User: The target is a DUF1330 domain-containing protein from an Alphaproteobacteria bacterium.

Target sequence: MTAYLVAFGRVHKPEMMPEHEQHTPAVVAEYGGRYLVRGGTVVTLEGPAEDRRVVVVEFPDMASAQAFYESSGYRRVRDHLGDAVTADMFLLEGSCDEGQTKGKS

Starting nanobody, numbered sequentially along the chain: QVQLVESGGGLVQAGGSLRLSCAASGSISSLNAMGWYRQAPGKQREVVATSRSDGETNYADSVKGRFTISRDNDKNTVDLQMNNLKPEDTADYYCRAVRLRDEYDVDNYWGQGTQVTVSS

In silico complex, binder last:
């Protein structure tokens, strides 16, 4: 099952973002992730205006996504960032078509 | 195109050791990471260990201190030394490689797997 990491972030210290953006993609790639959304324009259609930065990363499975989040590499990135960004982050299981899951038994 | 072939699986008693090897047939110089995954019957696949081309390694908590991943760029192989094996380590073990297509996109390659069974 393909997995997605979705993050809604608020940047408090923009000067920290260039270094964060330099190192995070390498850790994402280590776990087979690819970016689908990298802070592009958000248009609110219903509900309260969403003005946060949105990132979506696709991973090959939930195991890869979970391992990325728990990795020492990602923790170093988050520790360096500190409170420069506050975020709500979610791992979402994709709705794969039949036969995509390798974990049958 | 990268083909991955695992070897070294088998039957071993608890407390024993095995060494898995993953040979890559394509150019390893374009690979950003290699690693080992496992899947036990009825379980979700899990990441066991990863090795980045810059030398960084990561391990699942359940294997830390018992398993060691190592890379041989000359042979295009990544090995997993498994010590103090436990019955819960019984699984199909898969090699995976990652090639960066650009900064934000990747190709993932998988081997066909090798079975490890840890008895008693």
């Amino acid at each position: 099952m393909t997995a997605y990491l979705v993050a809604f972030g608020r940047v408090h210290k923009p000067e920290m973002m260039p270094e964060h953006e330099q190192h995070t993609p390498a850790v994402v790639a280590e776990y087979g992730g690819r970016y689908l959304v990298r802070g592009g324009t958000v248009v609110t259609l219903e509900g309260p205006a969403e003005d946060r930065r949105v990132v979506v990363v696709e991973f090959p499975d939930m195991a890869s996504a979970q391992a990325f989040y728990e990795s020492s590499g990602y923790r170093r990135v988050r520790d360096h960032l500190g409170d420069a960004v506050t975020a709500d982050m979610f791992l979402l299981e994709g709705s794969c078509d039949e036969g995509q899951t390798k974990g049958k038994s | 195109q990268v083909q991955l072939v695992e070897s070294g699986g088998g039957l071993v008693q608890a407390g024993g050791s095995l060494r898995l090897s993953c040979a890559a047939s394509g150019s390893i110089s374009s690979l950003n990471a290699m690693g080992w995954y496992r899947q036990a019957p009825g379980k979700q696949r899990e990441v066991v260990a990863t090795s980045r081309s810059d030398g960084e390694t990561n391990y699942a908590d359940s294997v830390k201190g018992r398993f060691t991943i190592s890379r041989d760029n000359d042979k295009n192989t990544v090995d997993l030394q498994m010590n103090n094996l436990k019955p819960e380590d019984t699984a199909d073990y898969y090699c995976r490689a990652v090639r960066l297509r650009d900064e934000y996109d990747v190709d993932n390659y998988w081997g066909q797997g090798t079975q490890v069974t840890v008895s008693s």

Advisor: Every structure, and every gain, loss or tie in binding described here, is computed rather than measured.

User: Assume L100→M/V106→Q is introduced into the binder. Is binding predicted to drop?

Advisor: Yes, it's predicted to drop sharply. In the starting CDR3, L100 grazes target A29, and V106 rests against target A29 and G32. The mutant has no reliable docked structure, so neither replacement can be singled out.

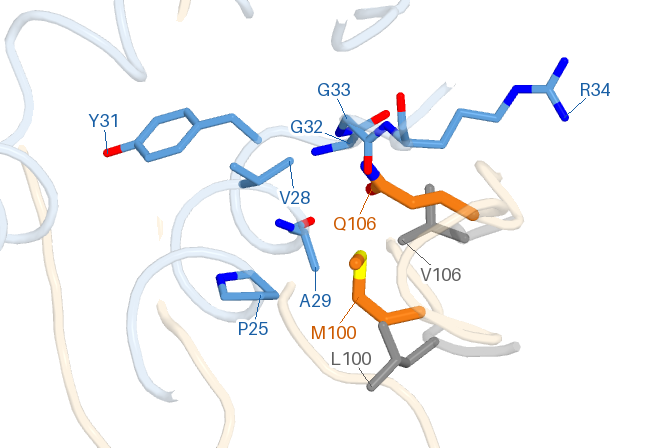
L100→M/V106→Q overlaid on the starting pose near target A29 and G32, with old side chains gray, new ones orange and target residues blue. In every panel, a dashed line is a polar contact in that particular model; the text goes by what most predictions agree on, which may be fewer bonds.

User: Tell me plainly whether R52→F/Y104→I helps or harms.

Advisor: It harms predicted binding badly. Binder R52, in CDR2, forms a salt bridge with target E30. Binder Y104 lies against target P25, Y35 and R38, and hydrogen-bonds backbone to backbone with Y35. The mutant gives up both a charge and a broad ring, and finds no convincing pose.

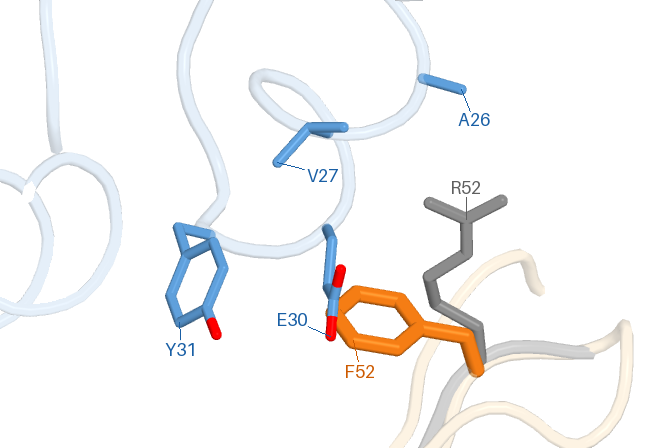
R52→F overlaid on the starting pose near target E30 and Y31.

User: With R52→K/D105→Y, is binding tightened or loosened?

Advisor: Greatly loosened, by the look of the prediction. Lysine keeps the positive charge, but tyrosine cannot reproduce binder D105's salt bridge with target R34. That may be the cost, though the new pose is too uncertain to tell.

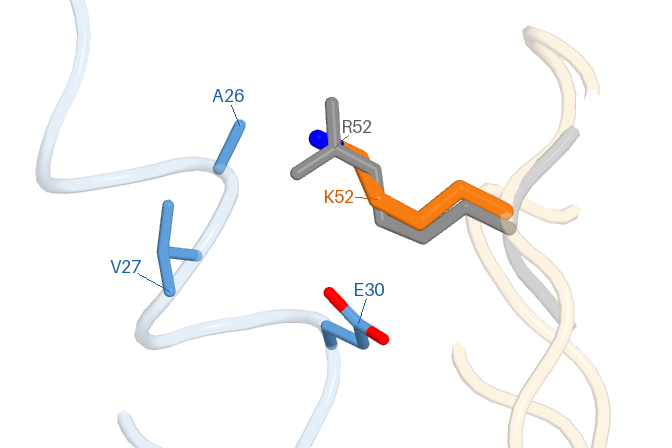
R52→K near target A26, V27 and E30.

User: How does R52→A/N58→Y stack up against the working design?

Advisor: Far behind in predicted binding. Alanine drops the salt bridge to target E30, and a bulky ring replaces binder N58, which hydrogen-bonds to target E30 and S72. No dependable pose emerges, so the starting sequence remains the working design.

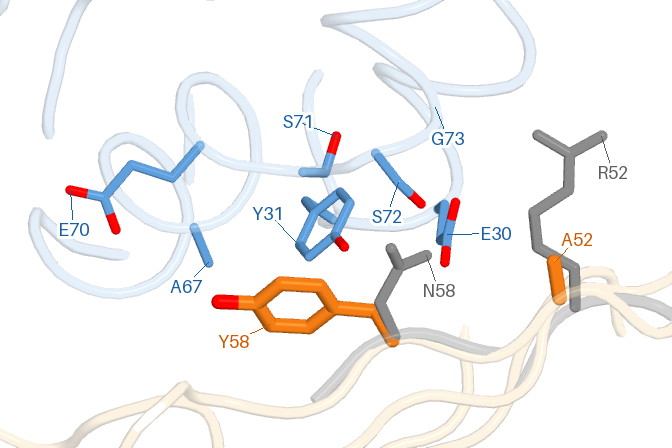
R52→A/N58→Y overlaid on the starting pose near target E30, Y31 and S72.

User: Suppose we make R52→S/E103→R. Is binding predicted to fall?

Advisor: No, it's predicted to rise. Binder S52 still touches target E30 without the salt bridge, so that bridge is evidently dispensable here. In CDR3, E103 only skims target E21 and P25, whereas R103 hydrogen-bonds to the backbone of E21 and Q22 and lies against Q22. A long, positive side chain plausibly suits this helix better than an acid beside E21, although the two replacements aren't tested apart. Both enter the working design.

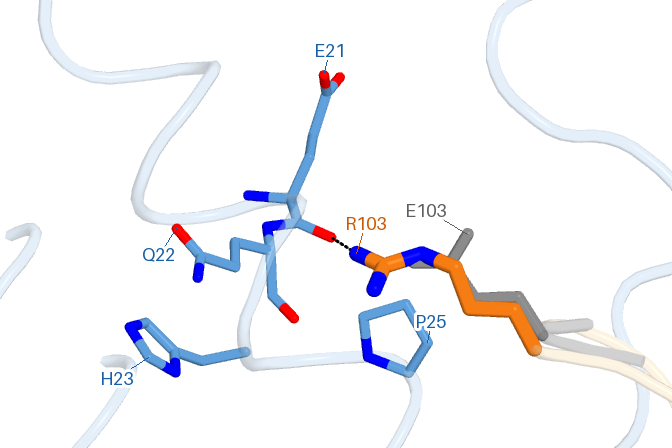
E103→R beside target E21, Q22 and P25.

User: Does Y104→F/V106→I help or harm?

Advisor: It harms, according to the prediction. Binder F104 keeps the tyrosine's contacts, and I106 adds target G33 to A29 and G32. Elsewhere, binder E56 loses a hydrogen bond that it makes to target S72 in the working design. The local contacts don't explain the decline.

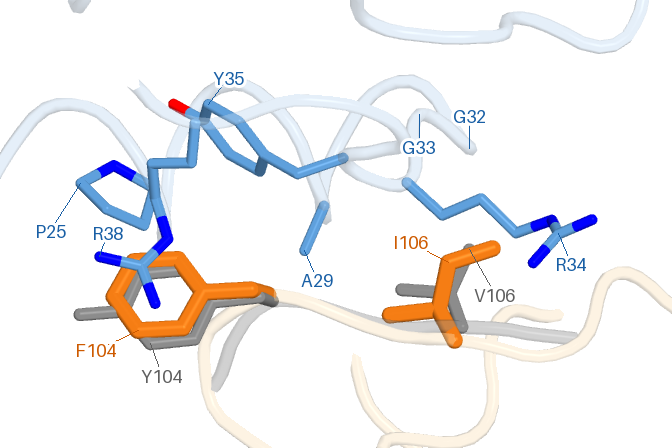
Y104→F/V106→I near target P25, A29, G32 and Y35.

User: Does T50→V/N58→D tighten or loosen binding?

Advisor: It's modelled as tightening it. In the working design's CDR2, T50 hardly reaches target Y31, while N58 hydrogen-bonds to it. Now V50 packs against Y31, and D58 contacts target S71 and hydrogen-bonds to both the backbone and side chain of S72. Binder E56 loses its bond to S72. A nonpolar group by the ring and a carboxylate by the serine seem a better match. Both replacements are carried forward.

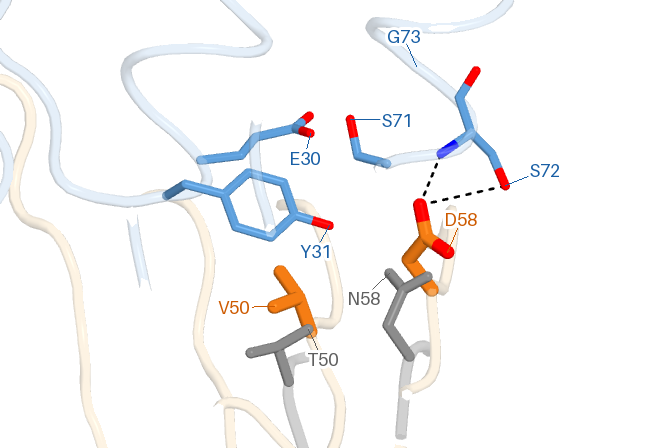
T50→V/N58→D near target Y31, S71 and S72.

User: Where does D105→S/V106→A stand against the new working design?

Advisor: Far behind, as computed. Binder S105 touches target R34 but loses the salt bridge, and A106 only brushes A29 and G33, where valine sits firmly on A29 and G32. Binder V47 also leaves target A63. A new hydrogen bond from binder Y104 to target R38 apparently can't offset these losses.

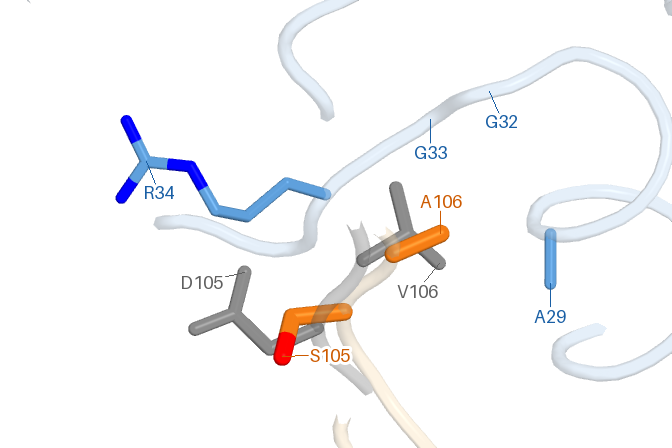
D105→S/V106→A near target A29, G32 and R34.

User: Assume V98→F/R101→D goes in. Is binding expected to drop?

Advisor: Yes, steeply in the prediction. In CDR3, V98 makes only light contact, while F98 presses on target A26, A29 and E30. D101 removes a positive charge near target R34 but gains no steady partner. The binder shifts, making new contacts with target E30 and Y31 but losing the framework links from Y37 to target S64 and from R45 to target D61. The larger ring may be levering it out of place.

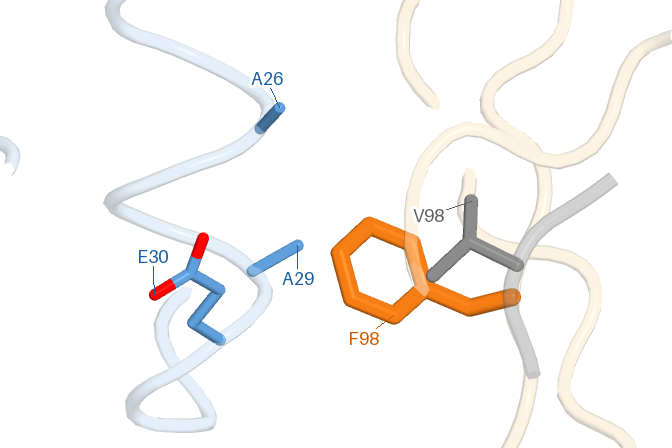
V98→F near target A26, A29 and E30, with the earlier binder overlaid on the new pose.

User: Plainly, does D58→N/Y104→T help or harm?

Advisor: It does heavy predicted harm. Binder position 58 loses the carboxylate that bonds to target S72, and threonine has no ring to spread over target P25, Y35 and R38. No trustworthy pose results. Asparagine serves at 58 in earlier designs that do dock, which casts more suspicion on T104.

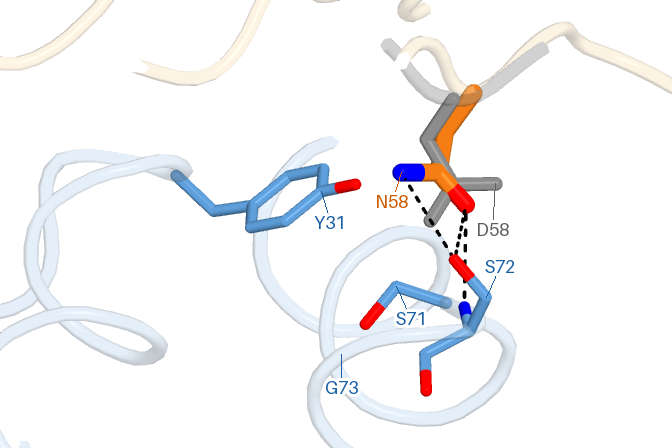
D58→N near target Y31, S71 and S72.

User: With R101→K/N108→M, is binding tighter or looser?

Advisor: Much looser, the prediction suggests. Binder K101 finds no lasting contact. M108 still lies against target G32 and P60, but cannot make N108's hydrogen bond to the G32 backbone. Binder R45 loses its salt bridge to target D61, and W110 leaves target P60. New bonds from binder E56 to target S72 and binder Y104 to target R38 don't rescue it.

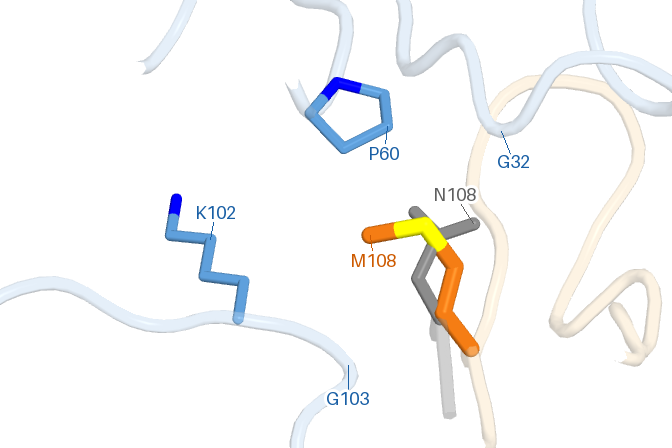
N108→M near target G32 and P60.

User: How does R103→Y/D105→N compare with the working design?

Advisor: It's predicted to trail by a wide margin. Binder Y103 gives up arginine's bond to the target E21 backbone and takes over Y104's place on target P25 and the Y35 backbone. Neutral N105 scarcely meets target R34, and binder V106 moves from target A29 to R34. The loop seems to slip out of register, with its salt bridge gone.

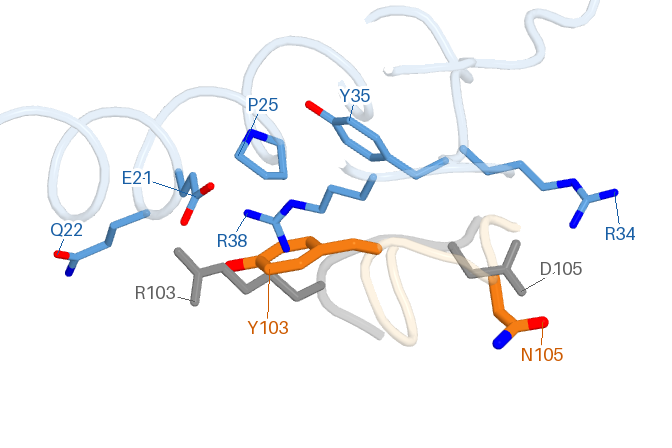
R103→Y/D105→N near target E21, P25, R34 and Y35.

User: If V98→A/R103→G is introduced, is binding predicted to weaken?

Advisor: Yes, it's predicted to weaken greatly. Alanine trims binder V98's already light contact with target A29, E30 and G32. Glycine removes the side chain that reaches target E21 and may make CDR3 floppier. With no credible pose, the cause stays open.

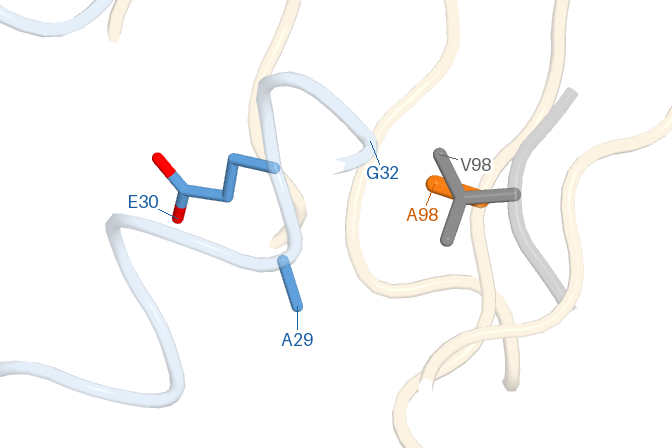
V98→A near target A29, E30 and G32.

User: Is N32→K/V106→A a help or a harm?

Advisor: A serious harm to predicted binding. In CDR1, N32 just grazes target E30, while K32 lies against A26 and E30. But binder A106 again makes only faint contact, and W110 loses target P60. Both mutants with A106 fare badly, hinting that alanine is too small here.

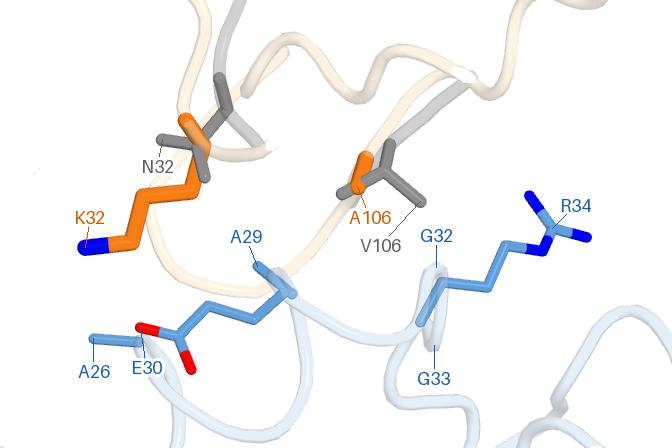
N32→K/V106→A near target A26, A29, E30 and G32.

User: And is binding tightened or loosened with A33→H/N108→V?

Advisor: Loosened a great deal, going by the model. Binder A33, in CDR1, sits against target E30, where histidine may not fit. Valine can't supply binder N108's hydrogen bond to target G32. The mutant can't be placed with confidence, so both explanations are tentative.

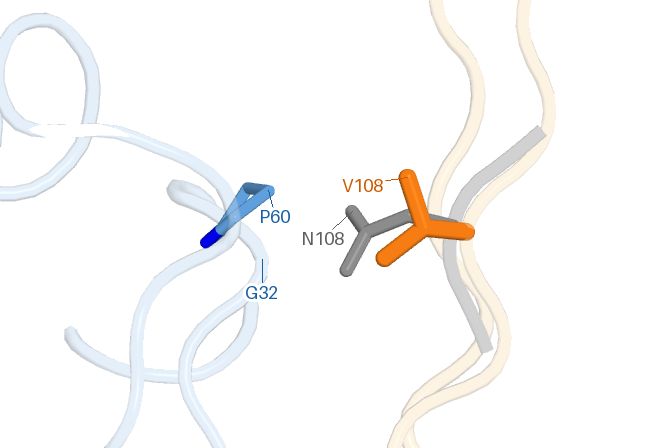
A close-up of N108→V overlaid on the working design's pose near target G32 and P60.

User: How does S52→N/V106→Q measure up to the working design?

Advisor: Far behind on predicted binding. Binder N52 has less contact with target E30 than serine does. Q106 keeps target A29 and hydrogen-bonds to the G33 backbone, but leaves G32. Binder Y37, V47 and R103 lose their links to target S64, A63 and E21, respectively, suggesting that the wider fit is disturbed.

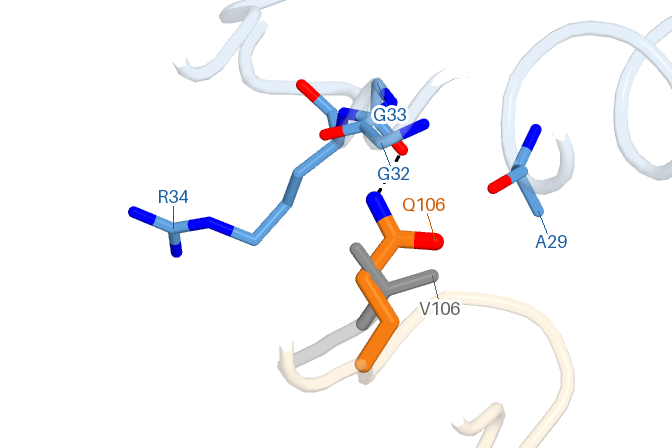
V106→Q near target A29, G32 and G33.

User: Which design comes out best overall?

Advisor: The one carrying T50→V/R52→S/N58→D/E103→R. Its predicted binding is far better than the start's, with moderate confidence in the modelled interface.

Its sequence: QVQLVESGGGLVQAGGSLRLSCAASGSISSLNAMGWYRQAPGKQREVVAVSSSDGETDYADSVKGRFTISRDNDKNTVDLQMNNLKPEDTADYYCRAVRLRDRYDVDNYWGQGTQVTVSS

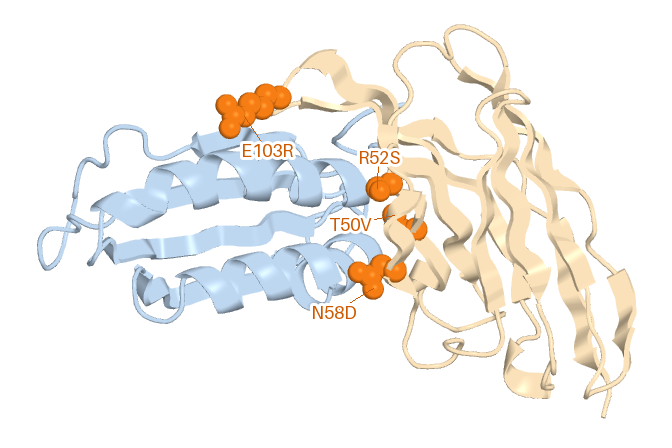
The whole final complex, with the target pale blue, the binder pale orange and side chains that differ from the start as orange spheres.

User: What does this target want from a binder?

Advisor: Replacements come in pairs throughout, so single-position preferences are inferences. In CDR3, the predictions favor a long, positive R103 reaching the target E21 backbone, tyrosine at 104 across target P25, Y35 and R38, and an acid at 105 opposite target R34. They also favor a compact V106 on target A29 and G32, and an amide at 108 bonding to the G32 backbone.

In CDR2, they favor nonpolar V50 against target Y31, serine at 52 beside target E30, and D58 bonding to target S72, with E56 paired to target R76. The framework contributes too: Y37, R45, V47 and W110 meet target S64, D61, A63/A67 and P60, respectively.

The predictions argue against adding bulk at binder 33 or 98, removing the ring at 104, neutralizing 105, resizing 106 or making 108 nonpolar. Extra local contacts appear to be a poor trade when the framework links or the register of CDR3 are lost.